# Nanobody mutations against a Candidatus Hydrogenedentes ferredoxin family protein

The target is a ferredoxin family protein from Candidatus Hydrogenedentes.

Target sequence: MAKVSAPSRDGLKGTVAAILIDSGRCKGCGLCVESCPRNLIGMSDSLNAGGYHPACLRESAGCTGCAQCAMVCPDVAIEVVRGEAGDQLWK

Starting nanobody, numbered sequentially rather than by an antibody scheme: QVQLQESGGGLVEAGGSLRLSCLGSGLFGSLLLNGWFRQAPGKEREFVASIWTRGSRINYADSVKGRFTISRDNAKNTVYLQMSSLKPEDTAVYYCAGKDSFRREVWGQGTQVTVSS

Computed backbone of the complex, before any changes:
Amino acid sequence: MAKVSAPSRDGLKGTVAAILIDSGRCKGCGLCVESCPRNLIGMSDSLNAGGYHPACLRESAGCTGCAQCAMVCPDVAIEVVRGEAGDQLWK
Amino acid sequence: QVQLQESGGGLVEAGGSLRLSCLGSGLFGSLLLNGWFRQAPGKEREFVASIWTRGSRINYADSVKGRFTISRDNAKNTVYLQMSSLKPEDTAVYYCAGKDSFRREVWGQGTQVTVSS
């Protein structure tokens, strides 16, 4: 069966990019907040199991997938997802 | 925190159309993607459609392709599901969902769609 998919014109130019944050690994250093060129990351008001306020994505629409946040994270808590790899987030 | 509330369900004849709305509150913009799911009586909840918050990547279940259209209006914090050519087998409770950067899921309470023959 042929897959019937109708992305918009230029829809593929808007390649999906987002970050996932392992809140349990994050110790709240804030380096990712400073590193994001789009200012999309903040600190959560909630404590994780380690007693820290983990980083959280406050606005997803501007993420370009540049990975600056992941590169600076000393806790290796941030994963950048792009394209079809992101489609599996529902599973 | 994000909260989601569905609306727009109802009774419609086969071949008809409905538009469902999902209003988000709180940090709605923090969600990575939004989706619609449905659950018919006695069946498991099944995926219907999803839309990424950034860009235009959209996915549909095979059973609804060509009949349903998902869209998002960022100014209104609302996700839509335009349903056309409705069939009795589309009868279900429809749920709006979102997923955030912690992989946490947020669900609405559901809206009933009933398609009569």

All structures and effects described here are computed predictions, plausible but untested by experiment.

## Lys99Arg + Ser101Pro

In the prediction, this mutant looks like a worse binder than the starting nanobody, which remains the template (the best design so far). In the binder's CDR3, Lys99 lies against target Leu89 and Trp90, while Ser101 hydrogen-bonds to the backbones of target Ile21 and Leu57. The mutant cannot be placed reliably. Proline has neither a backbone NH nor a hydroxyl, so it may break the bonds at 101, though the arginine could also contribute.

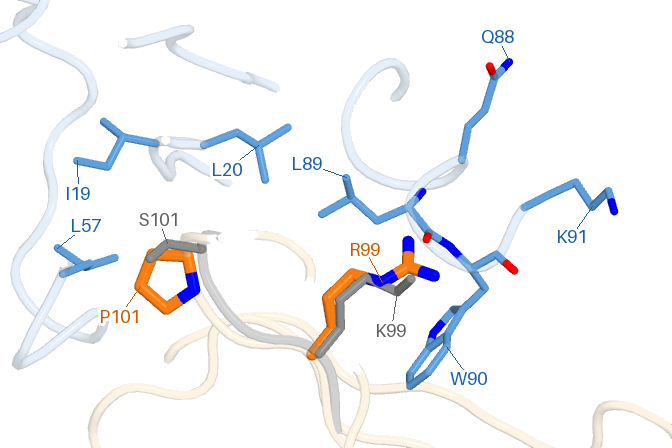
Lys99Arg + Ser101Pro laid onto the template's pose, with old side chains gray, new ones orange, and target residues including Leu57, Leu89 and Trp90 blue. In every panel, a dashed line is a polar contact in that particular model; the discussion ignores those that don't recur across predictions.

## Phe102Tyr + Glu105Lys

Phe102Tyr + Glu105Lys in CDR3 is expected to raise affinity greatly. Tyr102 keeps the ring's contacts with target Ile21, Ser23, Ala55 and Cys56 and adds a hydrogen bond to the Ala55 backbone. Glu105 only grazes target Trp90, whereas Lys105 rests against it and bonds to its backbone. Both side chains bring a hydrogen-bond donor to the target's main chain, and either may drive the gain. This mutant becomes the template.

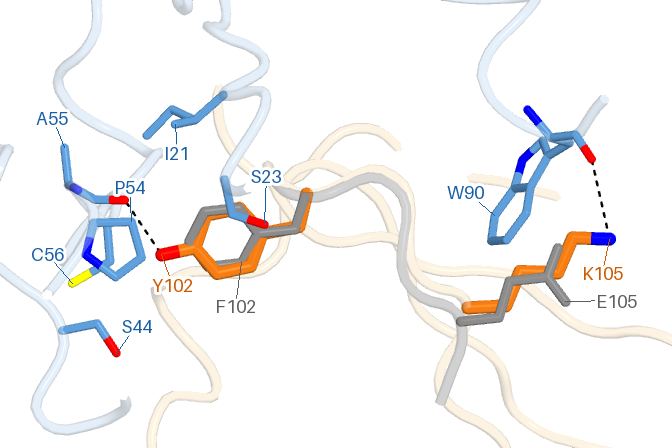
Phe102Tyr + Glu105Lys with target Ile21, Ser23, Ala55, Cys56 and Trp90.

## Leu31Tyr + Tyr102Phe

For this binder, Leu31Tyr + Tyr102Phe is predicted to hinder binding severely. No dependable pose emerges, and the template stays. Returning to phenylalanine removes the hydroxyl that can bond to target Ala55. Leu31 in CDR1 holds target Ser60 through its own backbone, so the cost of a tyrosine there is unclear.

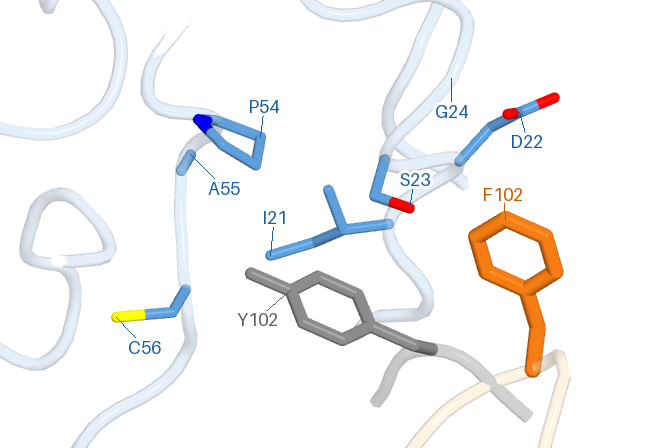
Tyr102Phe laid onto the template's pose, near target Ile21, Ser23, Ala55 and Cys56.

## Gly29Gln + Gly35Asp

As modelled, this CDR1 mutant looks like a far worse binder than the template and is dropped. Gly29 pairs backbone to backbone with target Ser60, and Gly35 lightly brushes target Trp90. The mutant's placement is uncertain. Glutamine might disfavor a loop shape that glycine allows, or aspartate might bury a charge beside the indole ring.

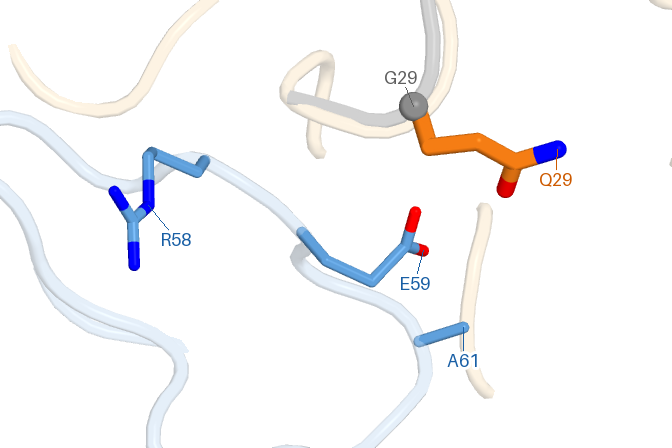
Gly29Gln overlaid on the template's pose, beside target Arg58, Glu59 and Ala61.

## Leu32Gly + Ser50Leu

Leu32Gly + Ser50Leu is expected to lower affinity sharply and is not kept. In the template, Leu32 covers target Ala18, and Ser50 in CDR2 sits against target Trp90. Glycine could remove nonpolar contact and loosen CDR1, while leucine could crowd the tryptophan. With no trustworthy mutant structure, both remain conjectures.

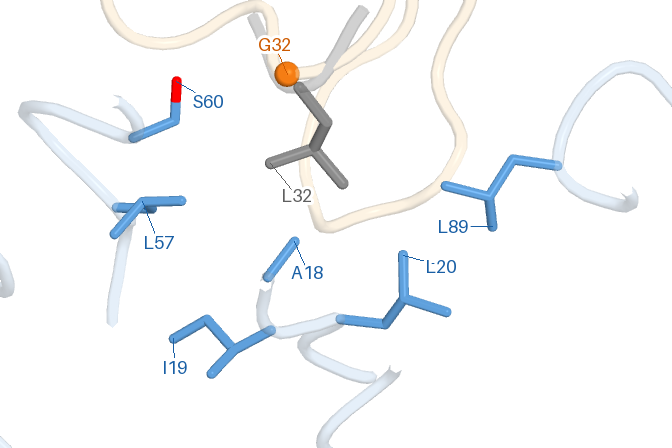
Leu32Gly laid onto the template's pose, near target Ala18, Ile19 and Leu20.

## Leu31Met + Arg57Ser

For this binder, Leu31Met + Arg57Ser is computed to be roughly binding-neutral, so the template stands. Met31 keeps the backbone bond to target Ser60. In CDR2, Ser57 gives up arginine's salt bridge with target Asp87 and its contact with Glu84, and only skims Gly14 and Val16.

Elsewhere, binder Thr53 gains a hydrogen bond to target Ser60, while binder Ser30 and Lys99 lose contact with target Arg58 and Trp90, respectively. The salt bridge appears either dispensable or compensated.

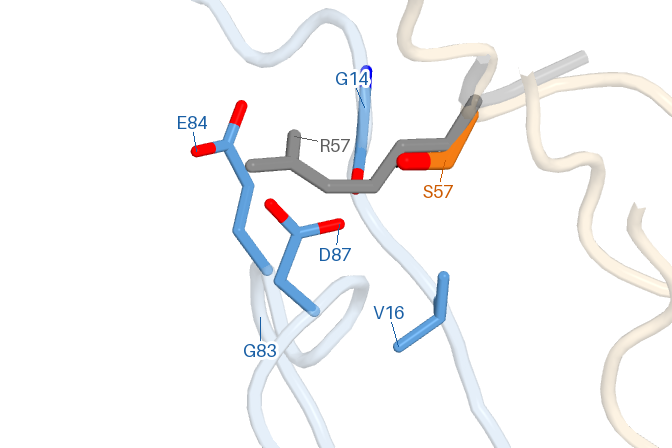
Arg57Ser with target Gly14, Val16, Glu84 and Asp87.

## Arg54Ala + Lys99Met

In the prediction, this mutant looks like a better binder than the template, and it takes over that role. Ala54 still touches target Ala61 but loses arginine's hydrogen bonds to the Ala61 and Cys63 backbones. Met99 gives up the bond to the backbone of target Leu89 while staying against Leu89 and Trp90.

Lost bonds do not explain a gain. Possibly these largely nonpolar spots favor neutral side chains, which shed water more cheaply than charged ones. Neither mutation can be credited alone.

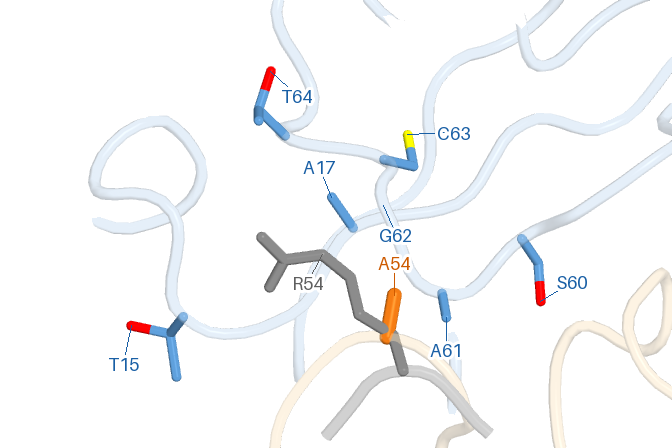
Arg54Ala with target Ala17, Ala61 and Cys63.

## Trp52Phe + Ser101Thr

Trp52Phe + Ser101Thr is expected to raise affinity, and the mutant becomes the template. Phe52 stays on target Val16 and Gly86, exchanging Ala18 and Val81 for Leu89. Thr101 retains the backbone pairing with target Ile21 and adds a hydrogen bond to the Ile19 backbone.

Binder Ala54 and Ser56 now pair with the backbones of target Ala17 and Thr15, perhaps because the smaller ring lets CDR2 settle closer. The gains seem to outweigh losing binder Arg103's salt bridge with target Glu79 and binder Ser30's contact with target Arg58.

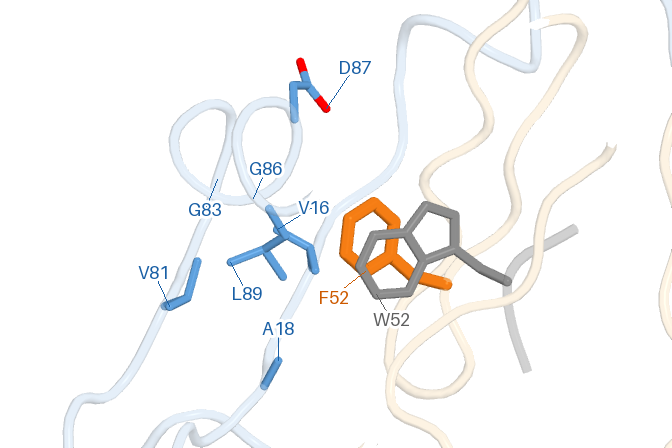
Trp52Phe with target Val16, Ala18, Val81, Gly86 and Leu89.

## Arg57Asn + Arg103His

For this binder, Arg57Asn + Arg103His is predicted to hinder binding severely and is set aside. No convincing complex results. Template Arg57 forms the salt bridge with target Asp87, while Arg103 lies along target Leu20 and Leu89 and bonds to the Gln88 and Leu89 backbones. Since an earlier template tolerates serine at 57, suspicion leans toward histidine's shorter reach at 103, without clearing the asparagine.

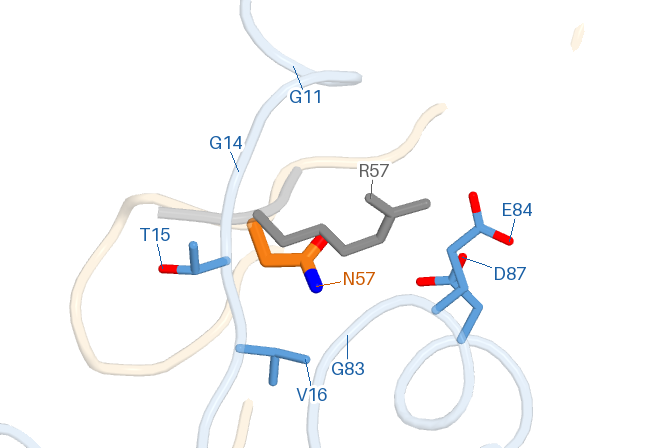
Arg57Asn overlaid on the template's pose, near target Thr15, Val16, Glu84 and Asp87.

## Thr53Tyr + Lys105Asn

As modelled, this mutant looks like a far worse binder than the template, which is retained. Thr53 fits against target Ser60 and Ala61, and Lys105 holds target Trp90. The mutant's binding mode is unresolved, but tyrosine may be too bulky for that target loop, and asparagine too short to replace the lysine.

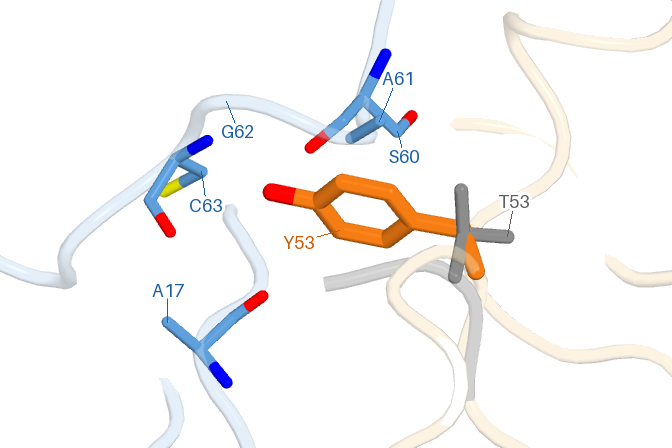
Thr53Tyr laid onto the template's pose, beside target Ser60, Ala61 and Gly62.

## Ala54Ile + Ile58Asn

Ala54Ile + Ile58Asn is expected to lower affinity greatly and is dropped. Ile54 touches target Ser60, Ala61 and Cys63 but loses alanine's backbone pairing with Ala17. Binder Ser56 and Arg57 also lose their hydrogen bonds to target Thr15, suggesting that the branched side chain displaces CDR2. Position 58 has no lasting target contact before or after, though it could affect the loop's shape.

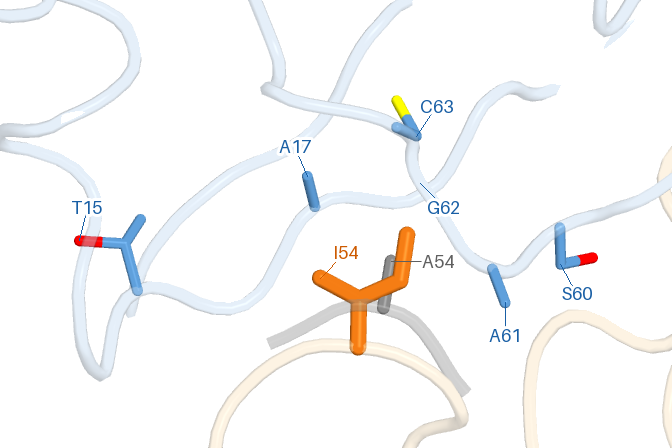
Ala54Ile with target Thr15, Ala17, Ser60, Ala61 and Cys63.

## Leu32Val + Gly55Asn

For this binder, Leu32Val + Gly55Asn is computed to be about binding-neutral, leaving the template unchanged. Val32 still covers target Ala18. Where Gly55 scarcely reaches target Thr15, Asn55 bonds to the Gly14 and Val16 backbones. Binder Leu33 gains contact with target Leu89, and framework Phe47 with target Asp87 and Trp90.

However, binder Phe52 leaves target Val16, and binder Ala54 loses its bond to target Ala17 and its contact with Ala61. The changes apparently cancel.

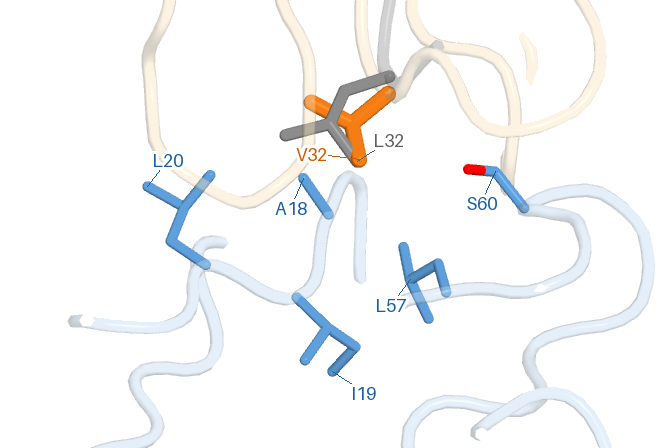
Leu32Val with target Ala18, Ile19 and Leu20.

## Leu33Asp + Arg103Lys

In the prediction, this mutant looks like a far worse binder than the template and is not kept. It has no reliable placement. Leu33 normally rests on target Trp90, where a carboxylate would probably be costly. Lysine preserves the charge at 103 but may not reproduce arginine's hydrogen bonds to target Gln88 and Leu89.

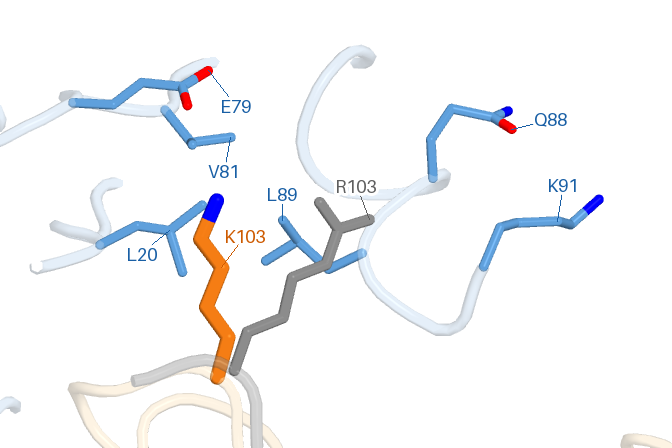
Arg103Lys overlaid on the template's pose, near target Leu20, Glu79, Gln88 and Leu89.

## Met99Trp + Lys105Val

Met99Trp + Lys105Val is expected to lower affinity steeply, so the template holds. Both original residues contact target Trp90, and the mutant's pose is too uncertain to read. Tryptophan at 99 may overfill the space beside target Leu89 and Trp90, while valine's side chain cannot donate lysine's hydrogen bond.

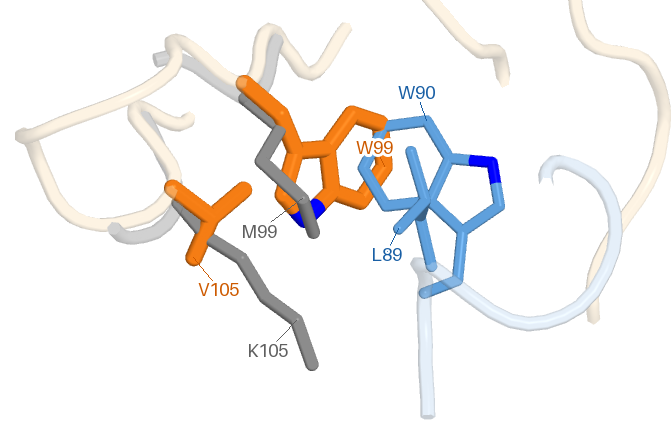
Met99Trp + Lys105Val laid onto the template's pose, beside target Leu89 and Trp90.

## Leu31Thr + Phe52Leu

For this binder, Leu31Thr + Phe52Leu is predicted to hinder binding severely and is discarded. No credible complex is available to explain why. Leucine may fill the space among target Val16, Gly86 and Leu89 less well than a ring does. Threonine, branched close to the main chain unlike leucine or methionine, might disturb the backbone bond to target Ser60.

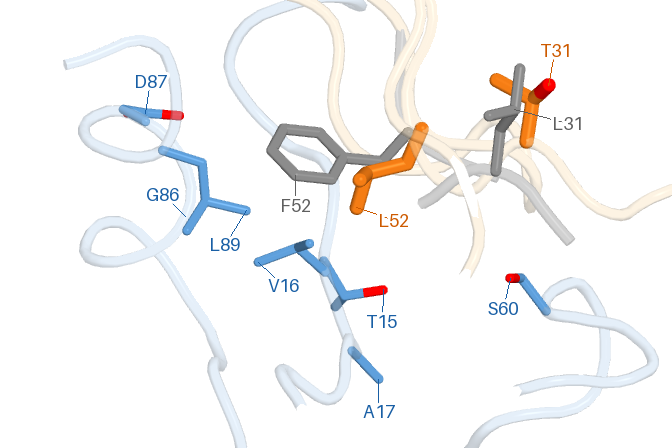
Leu31Thr + Phe52Leu overlaid on the template's pose, with target Val16, Ser60, Gly86 and Leu89.

## Leu32Glu + Ser56Asp

As modelled, this mutant looks like a far worse binder than the template and is not carried forward. Its position on the target is undetermined. Glutamate would put a charge against target Ala18, where leucine and valine both fit. Aspartate, normally unable to donate a side-chain hydrogen bond, may lose serine's hold on the backbone of target Thr15.

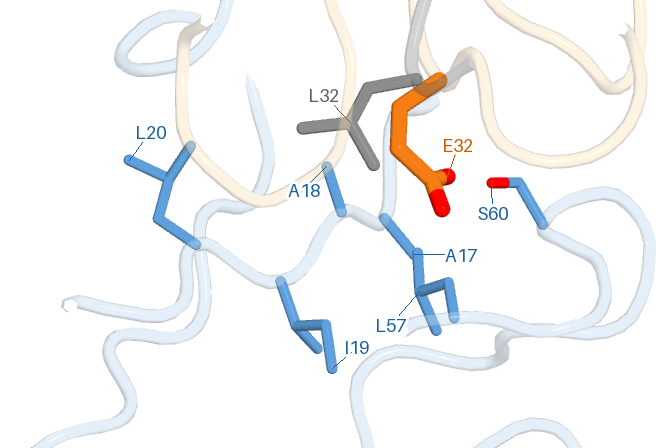
Leu32Glu laid onto the template's pose, near target Ala18, Leu20 and Leu57.

## Trp52Phe + Arg54Ala + Lys99Met + Ser101Thr + Phe102Tyr + Glu105Lys

The best design overall carries these six mutations. It is predicted to bind far better than the starting nanobody, with a confidently modelled interface.

Final sequence: QVQLQESGGGLVEAGGSLRLSCLGSGLFGSLLLNGWFRQAPGKEREFVASIFTAGSRINYADSVKGRFTISRDNAKNTVYLQMSSLKPEDTAVYYCAGMDTYRRKVWGQGTQVTVSS

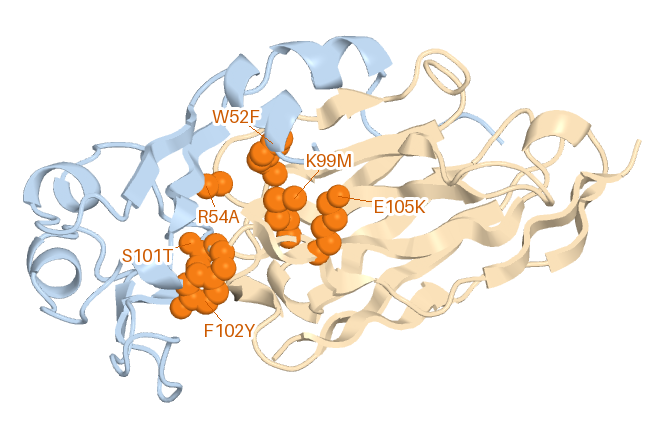
The whole final complex, with the target pale blue, the binder pale orange and the side chains that differ from the start as orange spheres.

The predictions favor a largely nonpolar cradle for target Leu89 and Trp90, built from binder Leu33, Phe37, Ser50, Ala97 and Met99. Long donors, Arg103 and Lys105, reach the target backbone there. Also in CDR3, they favor hydroxyl-bearing Thr101 and Tyr102, which bond to the backbones of target Ile19, Ile21 and Ala55.

In CDR2, they favor a compact aromatic at 52 and small residues at 53, 54 and 56, allowing backbone pairing with target Thr15 and Ala17. CDR1 supplies backbone bonds to target Ser60 and an aliphatic residue at 32 over target Ala18. Salt bridges seem less important than snug packing and main-chain hydrogen bonds.

The predictions argue against acidic residues at binder positions 32, 33, 35 and 56, large rings at 53 and 99, isoleucine at 54, proline at 101, and shorter side chains at 103 and 105. Because every mutation comes paired with another, these preferences for single positions remain inferences.